Student: An aspartate stands out at this site on carbamoyl-phosphate synthase (glutamine-hydrolyzing), paired with both a lysine and an arginine of a 90-residue minibinder.

The target sequence is: MHVIVLDFGVKLNIIRRLSTYGCNITIVPAVSSYDFIMSKSPDGILLSNGPGDPALINFAQVLILQLMNSNVPIFGICLGHQLMCLSLGGKTRKLKFGHRGLNHPSGLYNQVYMTSQNHGFVVSSNTLPQNLVDVTYLNLNDNTIAGMVHNSRPCFSVQYHPEASPGPHDSEYLFAHFINVMLSCKVS

The starting binder is: NEFELDLKAASTRAGRVAVVLQGLKFARELRQAGKEEEGFELYEMVLKALQRPDKEFQAKLYRFVSKSYESGMEAEEFLKEFRKFLKENQ

How is a variant of this binder judged?

Tutor: Each is compared with the template, the best design so far. All structures and binding outcomes here are computed predictions, not measurements. The aspartate is the target's D134, and its partners are K25 and R28 on binder helix 2, which shares the interface with helix 3.

Student: What happens with the binder substitutions R13S and F40I?

Tutor: R13 on helix 2 rests against target N71, and F40 on helix 3 against target Y173. The pair is predicted to destabilize the complex greatly, leaving no reliable binding arrangement. Both side chains shrink and may lose their reach, but their effects cannot be separated.

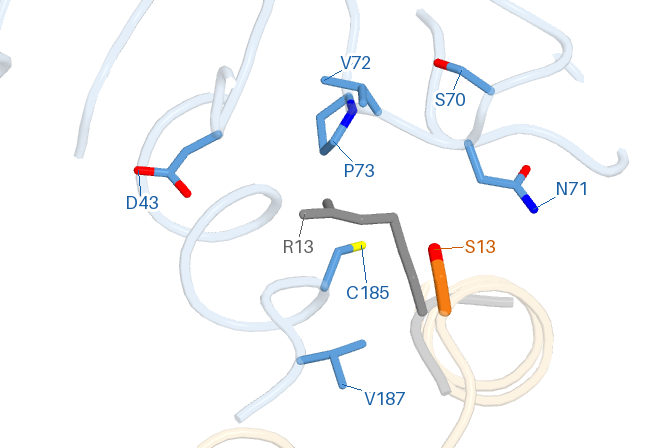
R13S is shown near target N71 and V72, with the old side chain gray, the new one orange and target residues blue. In every panel, a dashed line is a polar contact in that particular model; the description keeps to bonds found in a majority of the models.

Student: And R13Y with K25N?

Tutor: These replace the arginine beside target N71 and the lysine salt-bridged to target D134. By the model, this variant is far less likely to bind, and its placement is uncertain. Neutral asparagine cannot keep the salt bridge, though either substitution could be responsible.

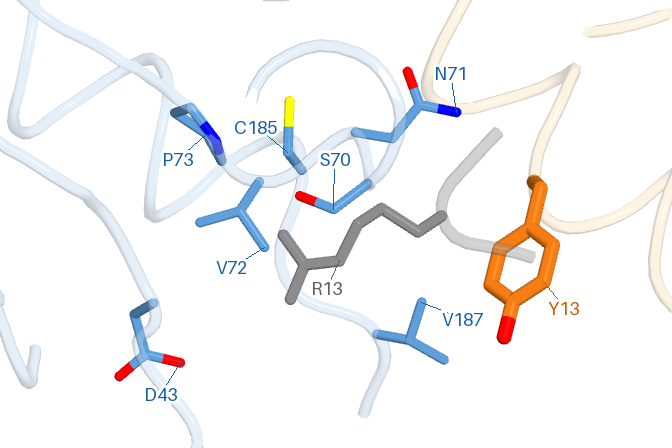
R13Y is overlaid on the template pose near target N71 and V72.

Student: What does R13Y do alone?

Tutor: Now only the residue against target N71 changes. That is enough for a large predicted destabilization, with no dependable pose. Perhaps a rigid ring fits poorly where flexible arginine lies, or the positive charge matters.

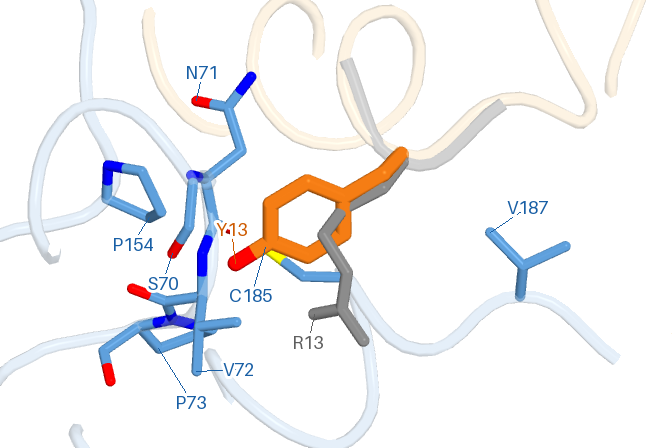
R13Y is overlaid on the template pose beside target N71, P73 and P154.

Student: How about V17N?

Tutor: V17 on helix 2 nestles among target N71, P154 and C185. Binding becomes much less likely in the model, which cannot place the binder with confidence. A polar amide probably pays to shed its water against proline and cysteine without finding good hydrogen bonds in return.

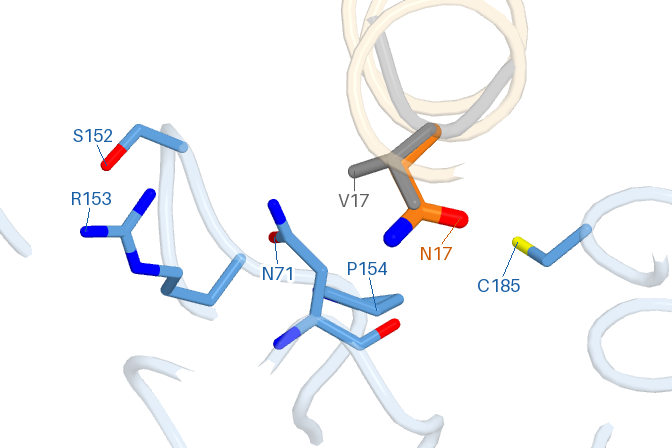
V17N is overlaid on the template pose among target N71, P154 and C185.

Student: What comes of A14Y with R31S?

Tutor: On helix 2, A14 only grazes target N71, while R31 lies against target Q111 and hydrogen-bonds to it and to target Y113. The predicted complex is strongly destabilized and has no clear geometry. Tyrosine may crowd the interface, serine may fall short of arginine's partners, or both.

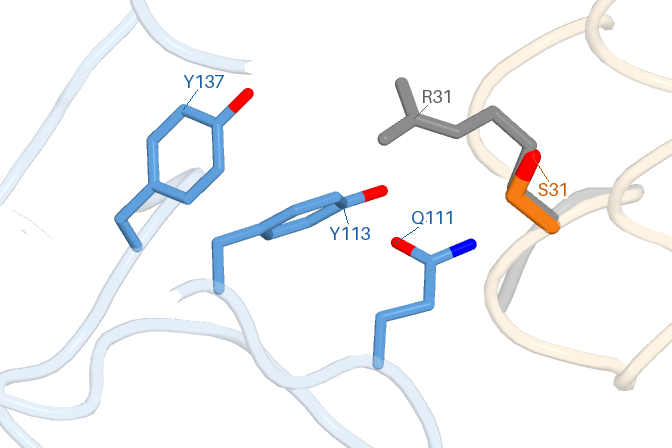
R31S is overlaid on the template pose near target Q111 and Y113.

Student: And S11V together with R16Y?

Tutor: S11 on helix 1 brushes target V187. R16 on helix 2 hydrogen-bonds to the target backbone at S184 and K186 and leans on C185 and V187. The model makes this variant far less likely to bind and offers no trustworthy pose. Arginine suits the exposed carbonyls at a helix end, and tyrosine probably cannot span them, although S11V may contribute.

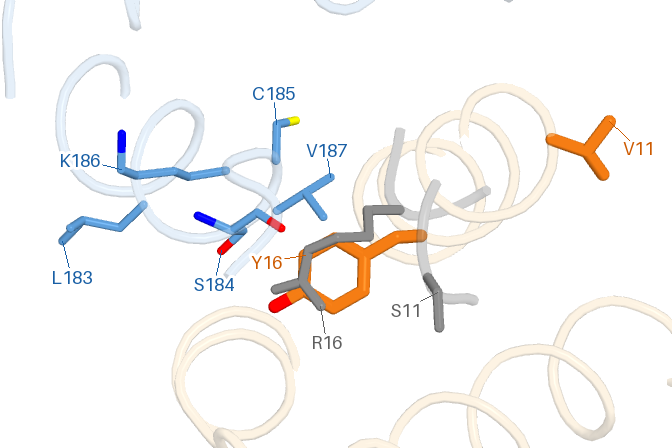
R16Y and S11V are overlaid on the template pose near target S184, K186 and V187.

Student: What about L21E?

Tutor: L21, in helix 2, sits against the target loop at S152 and R153. The substitution is predicted to destabilize the complex severely, and no convincing arrangement emerges. Glutamate near an arginine might look attractive, but this spot plausibly needs nonpolar packing, and burying a charge is costly.

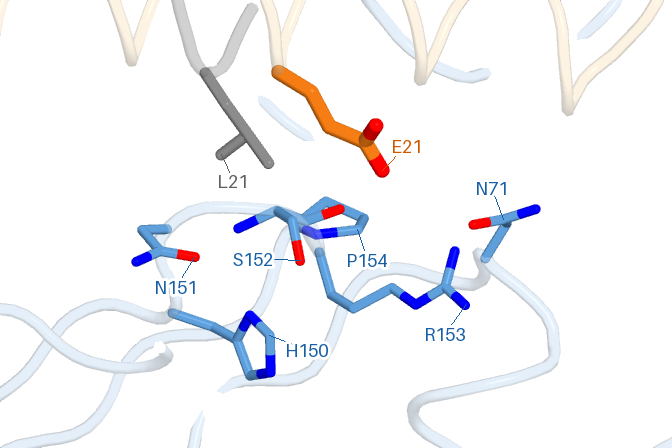
L21E is shown beside target S152, R153 and P154.

Student: How does Q51L fare?

Tutor: Q51 on helix 3 touches target L183 and hydrogen-bonds to target S184. With leucine, predicted binding is much less likely and the pose is unresolved. Leucine is similar in size but has no amide, which suggests that hydrogen bonding matters here.

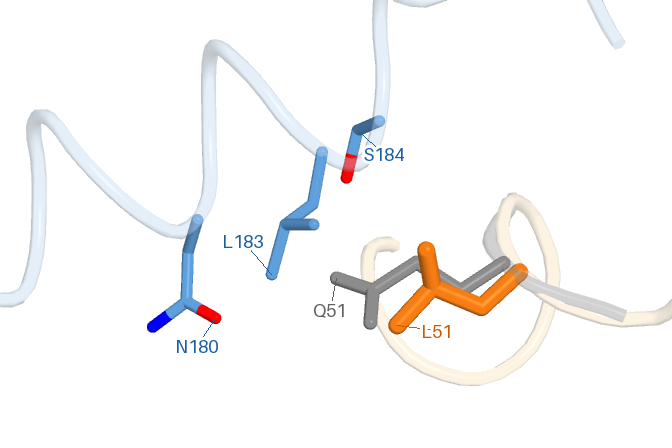
Q51L is overlaid on the template pose near target N180, L183 and S184.

Student: Suppose R13Y is combined with L50H?

Tutor: R13 contacts target N71, and L50 on helix 3 contacts target S184. A large destabilization is predicted, without a reliable structure. Since R13Y does that alone, this says little about histidine at position 50.

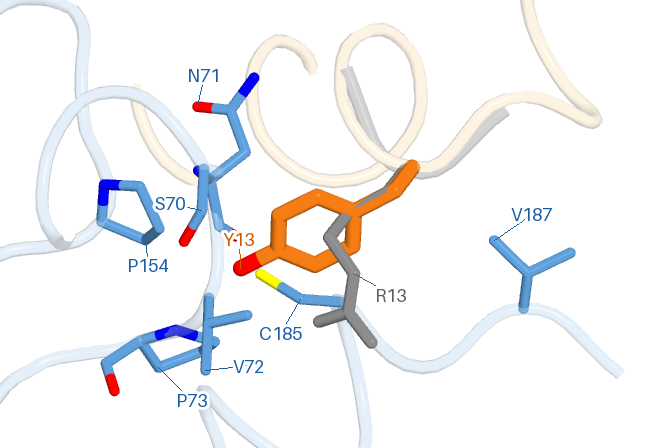
R13Y is overlaid on the template pose near target N71, C185 and V187.

Student: What about L21P with Y43M?

Tutor: L21 meets target S152 and R153. Y43 on helix 3 lies against target Y173 and H177, hydrogen-bonding to the latter. The variant is far less likely to bind, by the model, and its position is undetermined. Proline may disrupt helix 2, and methionine lacks tyrosine's ring and hydroxyl, but neither change is isolated.

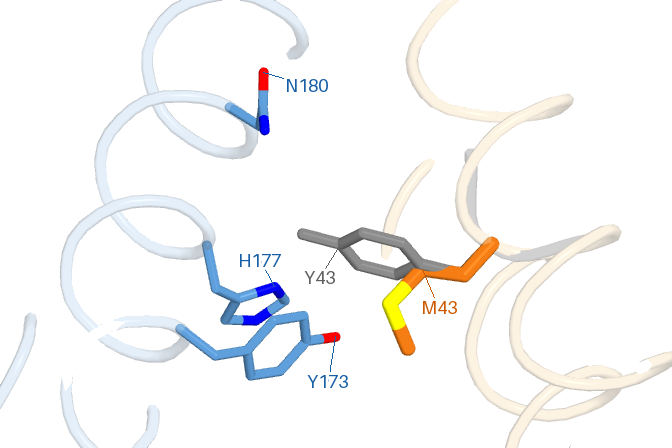
Y43M is overlaid on the template pose near target Y173, H177 and N180.

Student: And L21V with K25Y?

Tutor: These alter the leucine against target S152 and R153 and the lysine paired with target D134. Together they are predicted to destabilize the complex greatly, with no credible pose. Losing the charge pair or adding a bulky ring could explain it, but this variant cannot tell us valine's share.

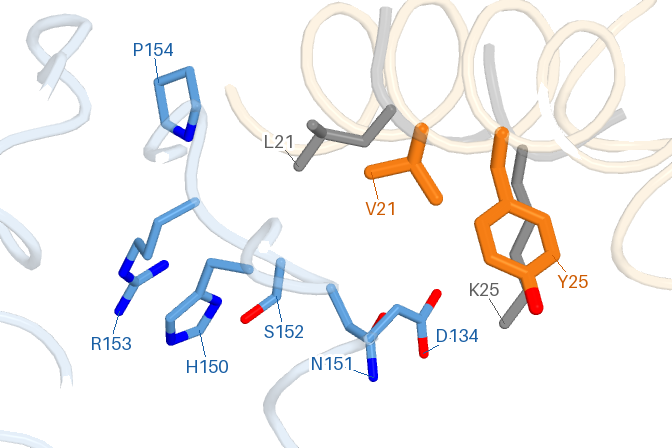
L21V and K25Y are overlaid on the template pose near target D134, S152 and R153.

Student: What does L47A do?

Tutor: L47 on helix 3 rests on target N180, and its backbone hydrogen-bonds to target S184. The model finds the variant less likely to bind, though the drop is smaller than the earlier ones. Alanine only skims S184. Binder Y43 gains a hydrogen bond to target N180, but Q51 loses its bond to target S184, and R16 its contact with target C185. Leucine's bulk may help seat the binder along this target helix.

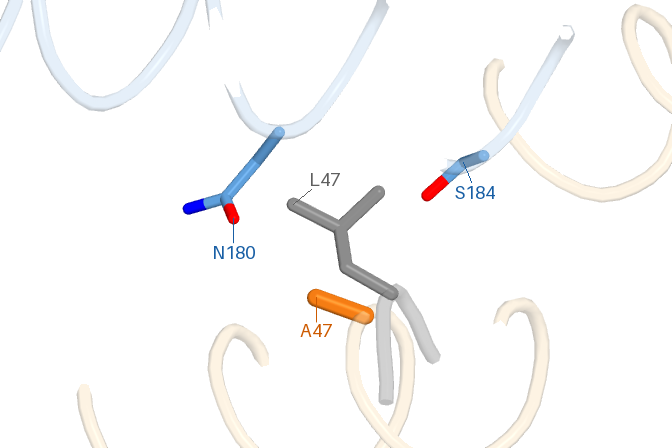
L47A is shown beside target N180 and S184.

Student: What happens with V17A and L24R?

Tutor: The template is still the starting design, where V17 contacts target N71, P154 and C185, and L24 on helix 2 hardly reaches target H177. This pair is predicted to stabilize the complex greatly, and the variant becomes the template.

A17 keeps the contacts with N71 and P154. R24 forms a salt bridge with target D134 and lies against target V149, while L21 picks up target N151. Meanwhile, hydrogen bonds from R31 to target Y113 and from Y43 to target H177 disappear, as does L47's packing against target N180. The new charge pair is a plausible source of the gain, but alanine may also let the helix settle differently, so neither gets sole credit.

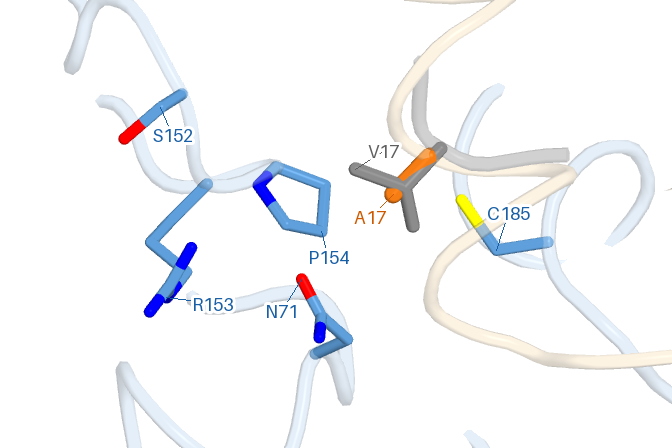
V17A is shown among target N71, P154 and C185.

Student: On that template, what about Q22L?

Tutor: Q22 on helix 2 makes no lasting contact with the target. Modelled binding becomes far less likely, so glutamine stays. Leucine makes no steady contact either. Elsewhere, R24 gains a hydrogen bond to the backbone of target H150, and Q51 loses one to target N180. These small shifts do not explain so large a drop.

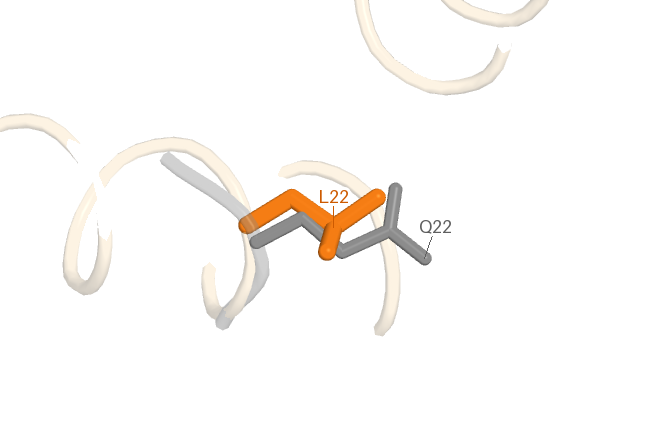
Q22L is shown with no target residue close enough to draw.

Student: And L21V alone on the same template?

Tutor: Here L21 touches target N151, S152, R153 and P154. The substitution is predicted to stabilize the complex and is carried forward. V21 keeps S152 and R153. R24 trades its salt bridge with target D134 for hydrogen bonds to the target backbone at H150 and R153, and K25 gains one to the backbone of target N151.

A shorter nonpolar side chain may give its neighbors better access to the loop. The earlier result with L21V and K25Y could therefore reflect the tyrosine, or a template lacking A17 and R24.

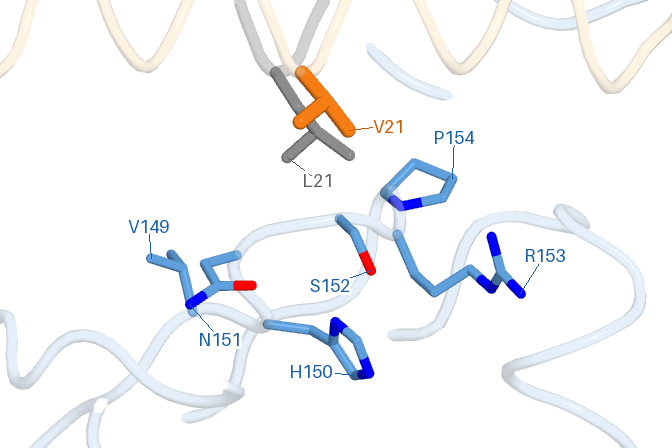
L21V is shown beside target H150, N151, S152 and R153.

Student: Which design is best overall?

Tutor: The one carrying V17A, L21V and L24R. It has a confidently predicted interface and is, by the model, far more likely to bind than the start.

Its sequence is: NEFELDLKAASTRAGRAAVVVQGRKFARELRQAGKEEEGFELYEMVLKALQRPDKEFQAKLYRFVSKSYESGMEAEEFLKEFRKFLKENQ

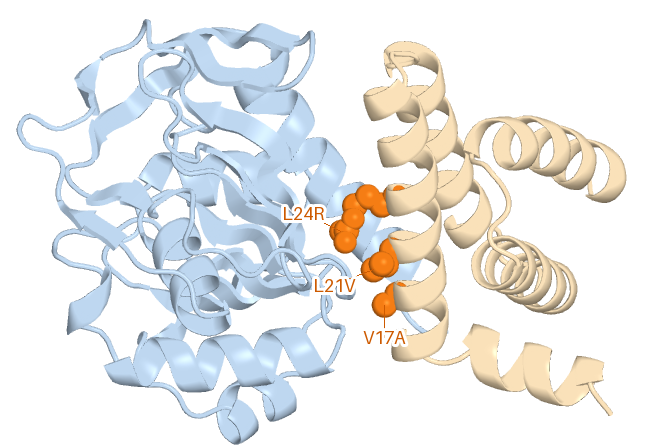
The final complex is shown with the target pale blue, the binder pale orange and the side chains from V17A, L21V and L24R as orange spheres.

Student: So what does this target want from a binder?

Tutor: The predictions favor small nonpolar side chains at binder positions 17 and 21, against target N71 and the loop from S152 to P154. Beside them they favor long, basic ones: R24 and K25 bond to the target backbone, and R28 pairs with target D134. Toward the start of helix 2, they favor keeping R13 against target N71 and V72, and R16 at the backbone of target S184 and K186.

On helix 3, they favor leucine's bulk at 47 and a hydrogen-bonding glutamine at 51, facing target N180 and S184, with Y43 and L50 adding packing. They argue against tyrosine at 13, asparagine at 17, glutamate at 21, alanine at 47 and leucine at 51, and also against leucine at 22, even though that position has no steady contact with the target.